# Substitutions in a minibinder for a Corynebacterium methyltransferase

The target is methylated-DNA--[protein]-cysteine S-methyltransferase from Corynebacterium.

Target sequence: MTKSAEYSTCDTPHGKFTVVCESETVLAAGWTSDAAELLVLVHPDIRPETITQNDDRCAAAISAVQAFYKGDFSAVGKLAVRQQSGPFRMRAWETLRKIPAGATLTYGEFAVQAGNPRAIRAAAGACAANAAVLFVPCHRVVSAGGNLGGFRYGVDIKQELLELETR

Starting binder sequence: MRVILIDFDPYKVDVYYEDENGKQKSVQIPKDSKKPTKEDIEKIKKALEEIAKEKKEIPVGLVDPVMKYLEEQLKKGEYSIDASDVEEQ

Modelled complex:
């Protein structure tokens, strides 16, 4: 019985945002006040068995989210993130963290950078499976032709994140 | 028509392929254990056979070469297998 984590919630312009942290490593994050909704996104091998609210333990991650909304988009990139999947998806998540704020990739360009130019559906699957939004910036991958593509928290939030990052 | 990627997660295998119209599709095969087993390899083969023979979305002659390549890569410890250059026999 060793898998425990902490969570904390803050207000954002897009509503309540919760982070789940194991020590100082982010396991999940998203626009919800319900940390249990985030746990189901975490791979079973690393999913905490218990979580407790702890604002002090999550303070660095929460501060990074608040900094993001104040225009410091690099702060979330300084937090360690841990997500588990197969090797391609994990490489795709690492690739997402390299996309700078203000830039976007199409899903095809993202597949190239993730190491398999033909695996566009697999690359899109990595975006859909991302448990740690903002910290792993899947919102920066868009469809070709000016279409945003999908986003777990709604296309409106995806559009507003991208607009914020280009100001 | 081709098989693109076979990606092993501890609890599943994702098989990505391109159908006869060039559209990318996938099937997901559940696994019971972290390491690939003979049963997992047989399930993948059956899924590829269904895609080839019943759905006619990849050539039947692609199944055996993909399975041979898959097993070679697994022996090397590779669990993300790019099969996109494998050609039918």
């Amino acid at each position: 019985m060793t898998k425990s984590a902490e969570y904390s919630t803050c207000d954002t312009p897009h509503g309540k945002f919760t982070v789940v942290c194991e020590s100082e490593t982010v396991l999940a994050a998203g626009w919800t006040s319900d940390a249990a909704e985030l746990l189901v996104l975490v791979h079973p091998d690393i999913r905490p068995e218990t979580i407790t609210q702890n604002d002090d333990r999550c303070a660095a991650a929460i501060s990074a989210v608040q900094a993001f909304y104040k225009g410091d988009f690099s702060a979330v990139g300084k937090l360690a993130v841990r997500q588990q999947s197969g090797p391609f998806r994990m490489r795709a998540w690492e690739t997402l963290r390299k996309i700078p704020a203000g830039a976007t990739l199409t899903y095809g360009e993202f597949a190239v950078q993730a190491g398999n130019p033909r695996a566009i559906r697999a690359a899109a699957g990595a975006c859909a499976a991302n448990a740690a939004v903002l910290f792993v910036p899947c919102h920066r991958v868009v469809s070709a032709g000016g279409n945003l593509g999908g986003f777990r928290y709604g296309v409106d939030i995806k559009q507003e994140l991208l607009e914020l990052e280009t100001r | 028509m081709r098989v693109i990627l076979i990606d092993f997660d501890p609890y599943k295998v994702d098989v990505y392929y391109e159908d006869e119209n060039g559209k990318q599709k996938s099937v997901q095969i559940p696994k019971d254990s972290k390491k690939p087993t003979k049963e997992d390899i047989e399930k993948i083969k059956k899924a590829l056979e269904e895609i080839a023979k019943e759905k006619k979305e990849i050539p039947v002659g692609l199944v055996d070469p993909v399975m041979k390549y898959l097993e070679e890569q697994l022996k090397k410890g590779e669990y993300s297998i790019d099969a996109s250059d494998v050609e039918e026999q």

All structures and outcomes here are computed rather than measured, so real binding may differ.

## The first strand and the binder's loops

What does D7E do in the binder's first strand?

Result: Predicted binding is much stronger, and this variant becomes the template, the design on which further substitutions are made. D7 rests against target G86 and F88 and hydrogen-bonds to the F88 backbone. E7 keeps these contacts, touches target P87 and adds a hydrogen bond to the R89 backbone. Its extra methylene probably brings the carboxylate within better reach of the amide groups at the start of this target helix.

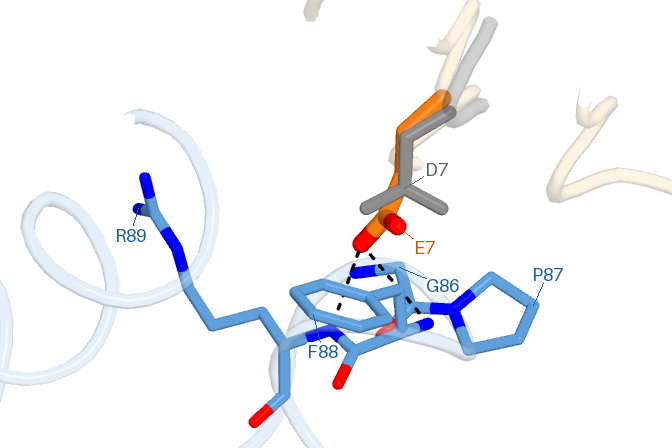
D7E beside target G86, P87, F88 and R89, with the old side chain gray, the new one orange and target residues blue. In every panel, a dashed line is a polar contact in that particular model; some don't hold up in repeat predictions, and the text doesn't count them.

What happens with S84W, in a loop near the binder's C-terminus?

Result: The substitution is computed to be highly unfavorable, so S84 stays. Serine lies against target R118 and hydrogen-bonds to it through the binder backbone. Tryptophan still touches R118, but that bond disappears, as does the salt bridge from binder D85. The bulky ring may displace the loop.

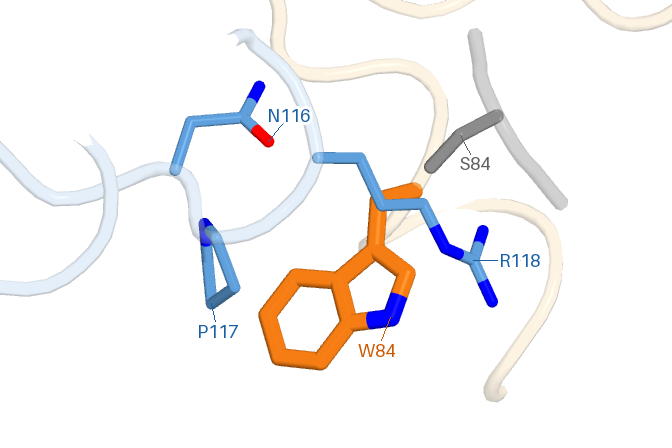
S84W with target N116, P117 and R118.

How does P10M fare in the loop after the first strand?

Result: Predicted binding is much weaker, and the template keeps P10. Proline contacts target H43, while methionine reaches both H43 and D45. Elsewhere, binder R2 comes against target R118, but S84 and D85 lose their polar bonds to that arginine. Proline's rigidity may help position the binder.

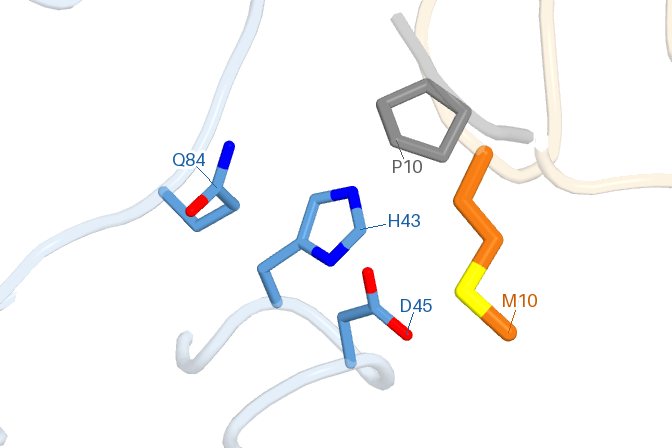
P10M near target H43, D45 and Q84.

What about L5F/Y11K, which alters both the first strand and that loop?

Result: The pair is predicted to destabilize the complex greatly and is dropped. In the template, L5 sits against target F88, while Y11 covers target H43, P44 and D45 and hydrogen-bonds to D45. The variant cannot be placed reliably on the target, so its contacts are unknown and neither substitution can be singled out.

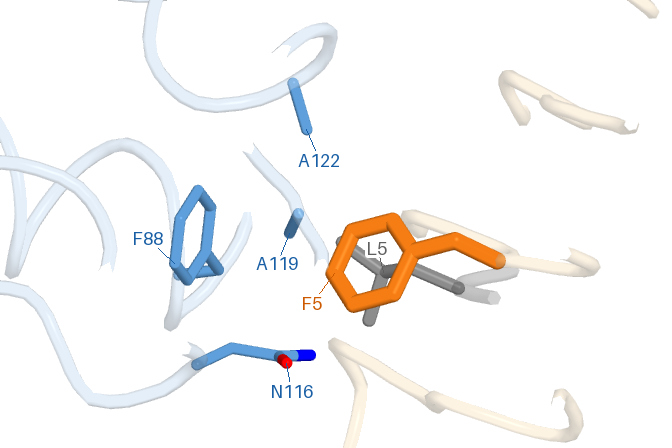
L5F with target F88, N116, A119 and A122.

What follows from E7D/Y79K, in the first strand and the loop before the fourth?

Result: Predicted binding is sharply reduced, and neither substitution is kept. K79 touches target P87 as tyrosine does, whereas D7 gives up P87 and the hydrogen bond to the target R89 backbone. Undoing D7E could account for the loss, leaving the effect of Y79K uncertain.

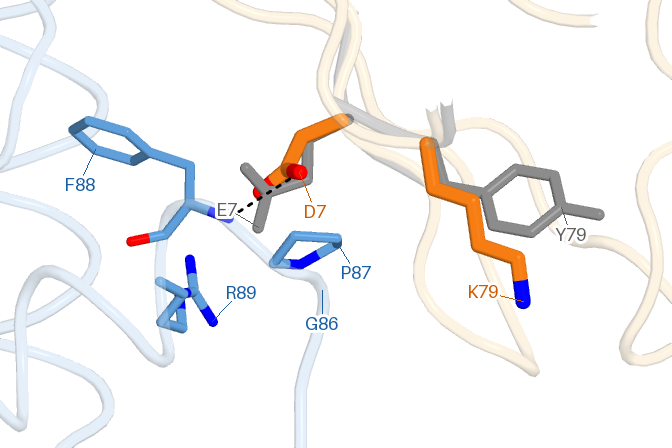
E7D/Y79K alongside target G86, P87, F88 and R89.

How does the first strand respond to D9Q?

Result: This substitution is predicted to be very harmful, so D9 remains. Aspartate hydrogen-bonds to target H43 and S85, while the glutamine variant has no dependable bound arrangement. The site may need the shorter side chain, its negative charge or both.

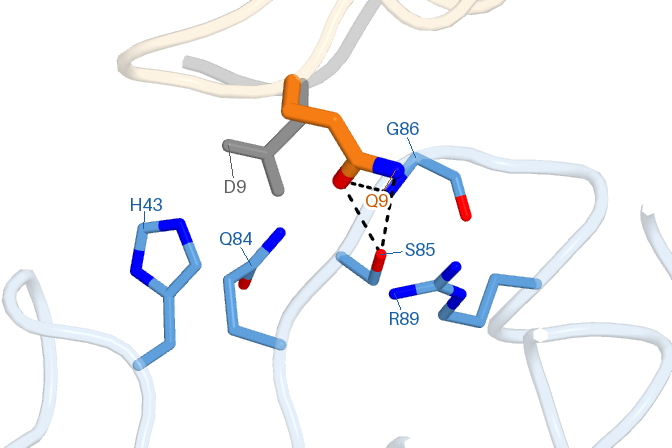
D9Q among target H43, Q84, S85, G86 and R89.

What is the effect of Y11Q/V60E, pairing a loop position with one in the binder's second helix?

Result: Predicted binding is far weaker, and the template is unchanged. Q11 preserves tyrosine's contact with target H43 and its hydrogen bond to D45, but no longer touches P44. Binder S84 also loses its backbone bond to target R118. Position 60 makes no consistent target contact in either form, though glutamate could disturb the binder's fold. Either substitution may be responsible.

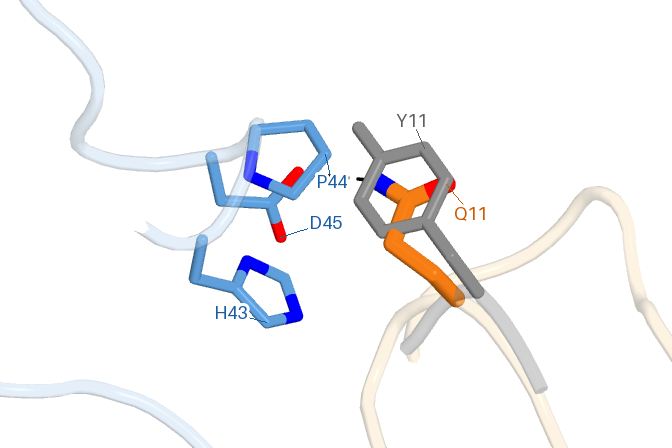
Y11Q next to target H43, P44 and D45.

What does Y11K/K12F do where the loop enters the second strand?

Result: The combination is computed to be strongly unfavorable and is set aside. K11 only grazes target P44, losing tyrosine's hold on H43 and D45. K12F removes a positive charge near target R89, but phenylalanine finds no lasting contact. The backbone bond from binder S84 to target R118 is also lost. Any relief of repulsion seems too small to compensate.

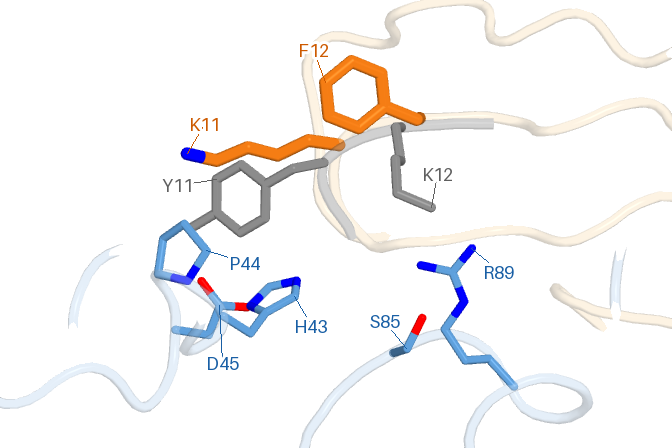
Y11K/K12F with target H43, P44, D45, S85 and R89.

## Around target R118 and N116

What comes of the charge reversal R2D in the first strand?

Result: Predicted binding is greatly reduced, so R2 is retained. Arginine sits near the like-charged target R118, whereas D2 forms a salt bridge with it, as does binder E18. Binder E7 also gains contact with target R89. However, binder S84 loses its hold on R118, and Q24 loses its hydrogen bond to the target I120 backbone. The new charge pairs may draw R118 out of a more useful arrangement.

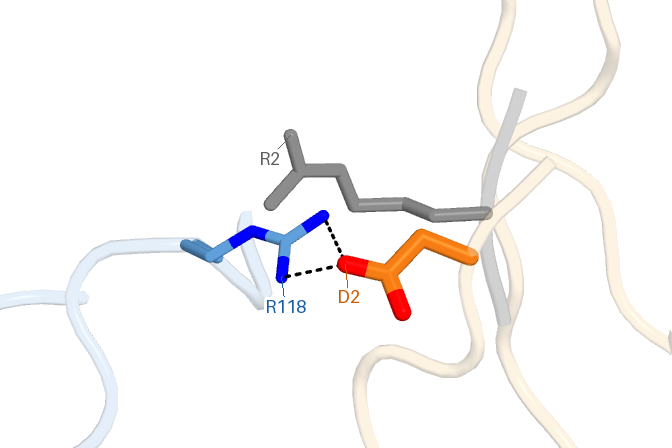
R2D beside target R118.

How does D82E fare in the fourth strand?

Result: It is predicted to destabilize the complex considerably and is not carried forward. D82 hydrogen-bonds to target N116, while the longer E82 pairs with target R91 instead. Target R118 also loses the backbone bond from binder S84 and the salt bridge from D85. The exchange apparently costs more than it returns.

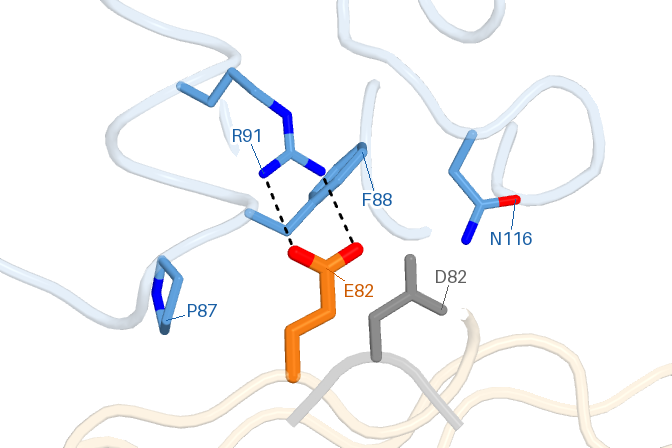
D82E with target P87, F88, R91 and N116, the old binder laid onto the new pose.

## The target loops at H43 and S85

What does Y11R do in the loop after the first strand?

Result: Predicted binding is improved, and R11 joins the template. Arginine keeps the contact with target H43, gives up P44 and replaces tyrosine's hydrogen bond to D45 with a salt bridge. Binder P10 also gains contact with target Q84. The long side chain and its guanidinium group plausibly suit the D45 carboxylate. Charge alone may not suffice, since K11 forms no such bridge in Y11K/K12F, although lysine is never tried alone.

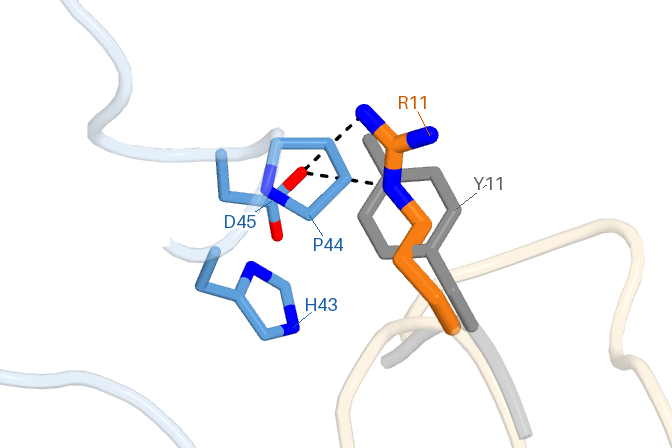
Y11R near target H43, P44 and D45.

What happens when E7Q turns a first-strand acid into an amide?

Result: Predicted binding is much weaker, and E7 stays. Glutamate hydrogen-bonds to the backbone of target F88 and R89, but the glutamine variant yields no trustworthy placement. The two are similar in length, suggesting that this site needs the carboxylate as well as the reach.

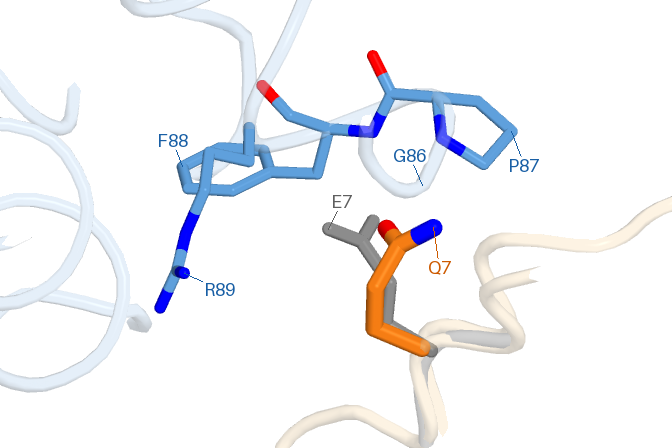
E7Q laid onto the earlier design's pose, with target G86, P87, F88 and R89.

How does D9Q behave in the template that carries R11?

Result: It is again computed to be very unfavorable and is discarded. D9 bonds to target H43 and S85, while with Q9 the binder's position is too uncertain to assign contacts. The preference for aspartate thus holds with either tyrosine or arginine at position 11.

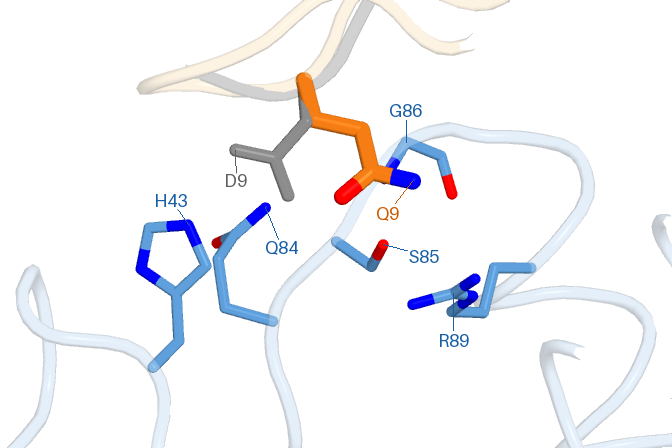
D9Q laid onto the earlier design's pose, with target H43, Q84, S85, G86 and R89.

## The target helices at R91 and R121

What does K25E/S80E do in the third and fourth strands?

Result: The pair is predicted to stabilize the complex, and both substitutions enter the template. K25 hardly reaches target R121, whereas E25 forms a salt bridge with it. E80 keeps serine's contact with target P87, adds F88 and pairs with R91. Hydrogen bonds from binder D9 to target S85 and from binder S26 to target R121 are lost. Matching the arginines with acids probably outweighs this, though the share of each substitution is unknown.

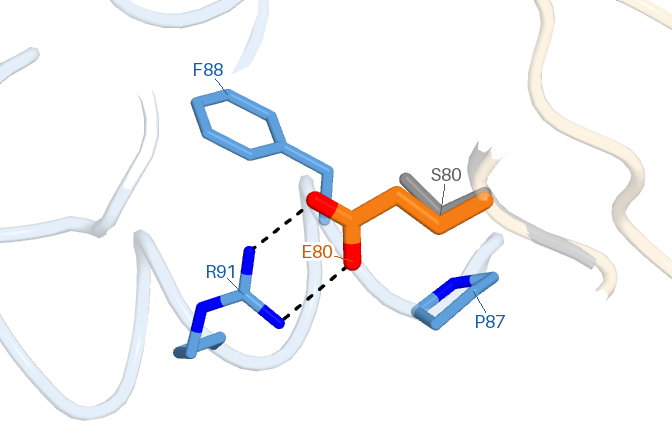
S80E with target P87, F88 and R91.

How does the third strand respond to Q24L?

Result: The substitution is predicted to be severely harmful, so Q24 is kept. Glutamine lies against target R121 and hydrogen-bonds to the backbone of R118, I120 and R121. A leucine side chain cannot make such bonds, which may explain why no convincing complex emerges.

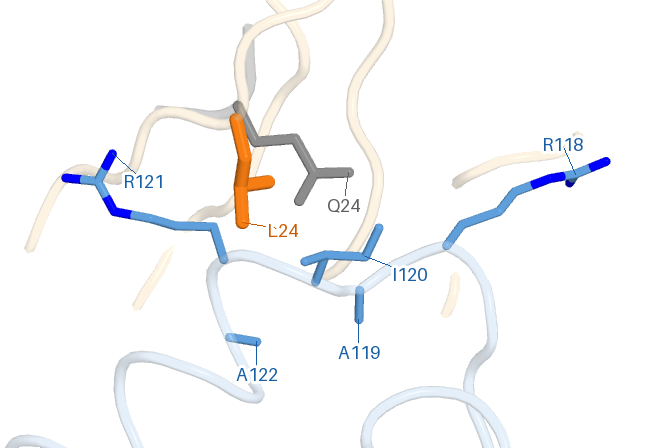
Q24L laid onto the earlier design's pose, with target R118, A119, I120, R121 and A122.

## The whole interface

The best design overall carries D7E/Y11R/K25E/S80E. Its interface is modelled with confidence, and its predicted binding is much stronger than that of the starting binder.

Final binder sequence: MRVILIEFDPRKVDVYYEDENGKQESVQIPKDSKKPTKEDIEKIKKALEEIAKEKKEIPVGLVDPVMKYLEEQLKKGEYEIDASDVEEQ

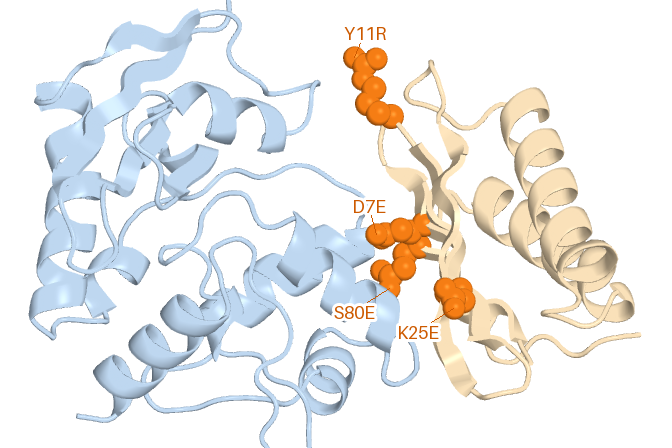
The final complex, with the target pale blue, the binder pale orange and side chains that differ from the start as orange spheres.

What does this target want from a binder?

The predictions favor polar side chains that reach the target's backbone: glutamate at binder position 7 for target F88 and R89, and glutamine at 24 for target R118, I120 and R121. Near target H43 and D45, they favor aspartate at binder position 9, proline at 10 and arginine at 11. Glutamates at 25 and 80, tested only together, complement target R121 and R91. Binder I4, L5, Y16 and Y79 supply nonpolar contact, though none is varied alone.

The predictions disfavor shortening or neutralizing binder E7, putting glutamine at 9, making 24 hydrophobic or adding bulk at 84. They also caution against gaining a salt bridge at the expense of existing bonds, as R2D and D82E do. The favored design keeps binder D82, S84 and D85 engaged with target N116 and R118.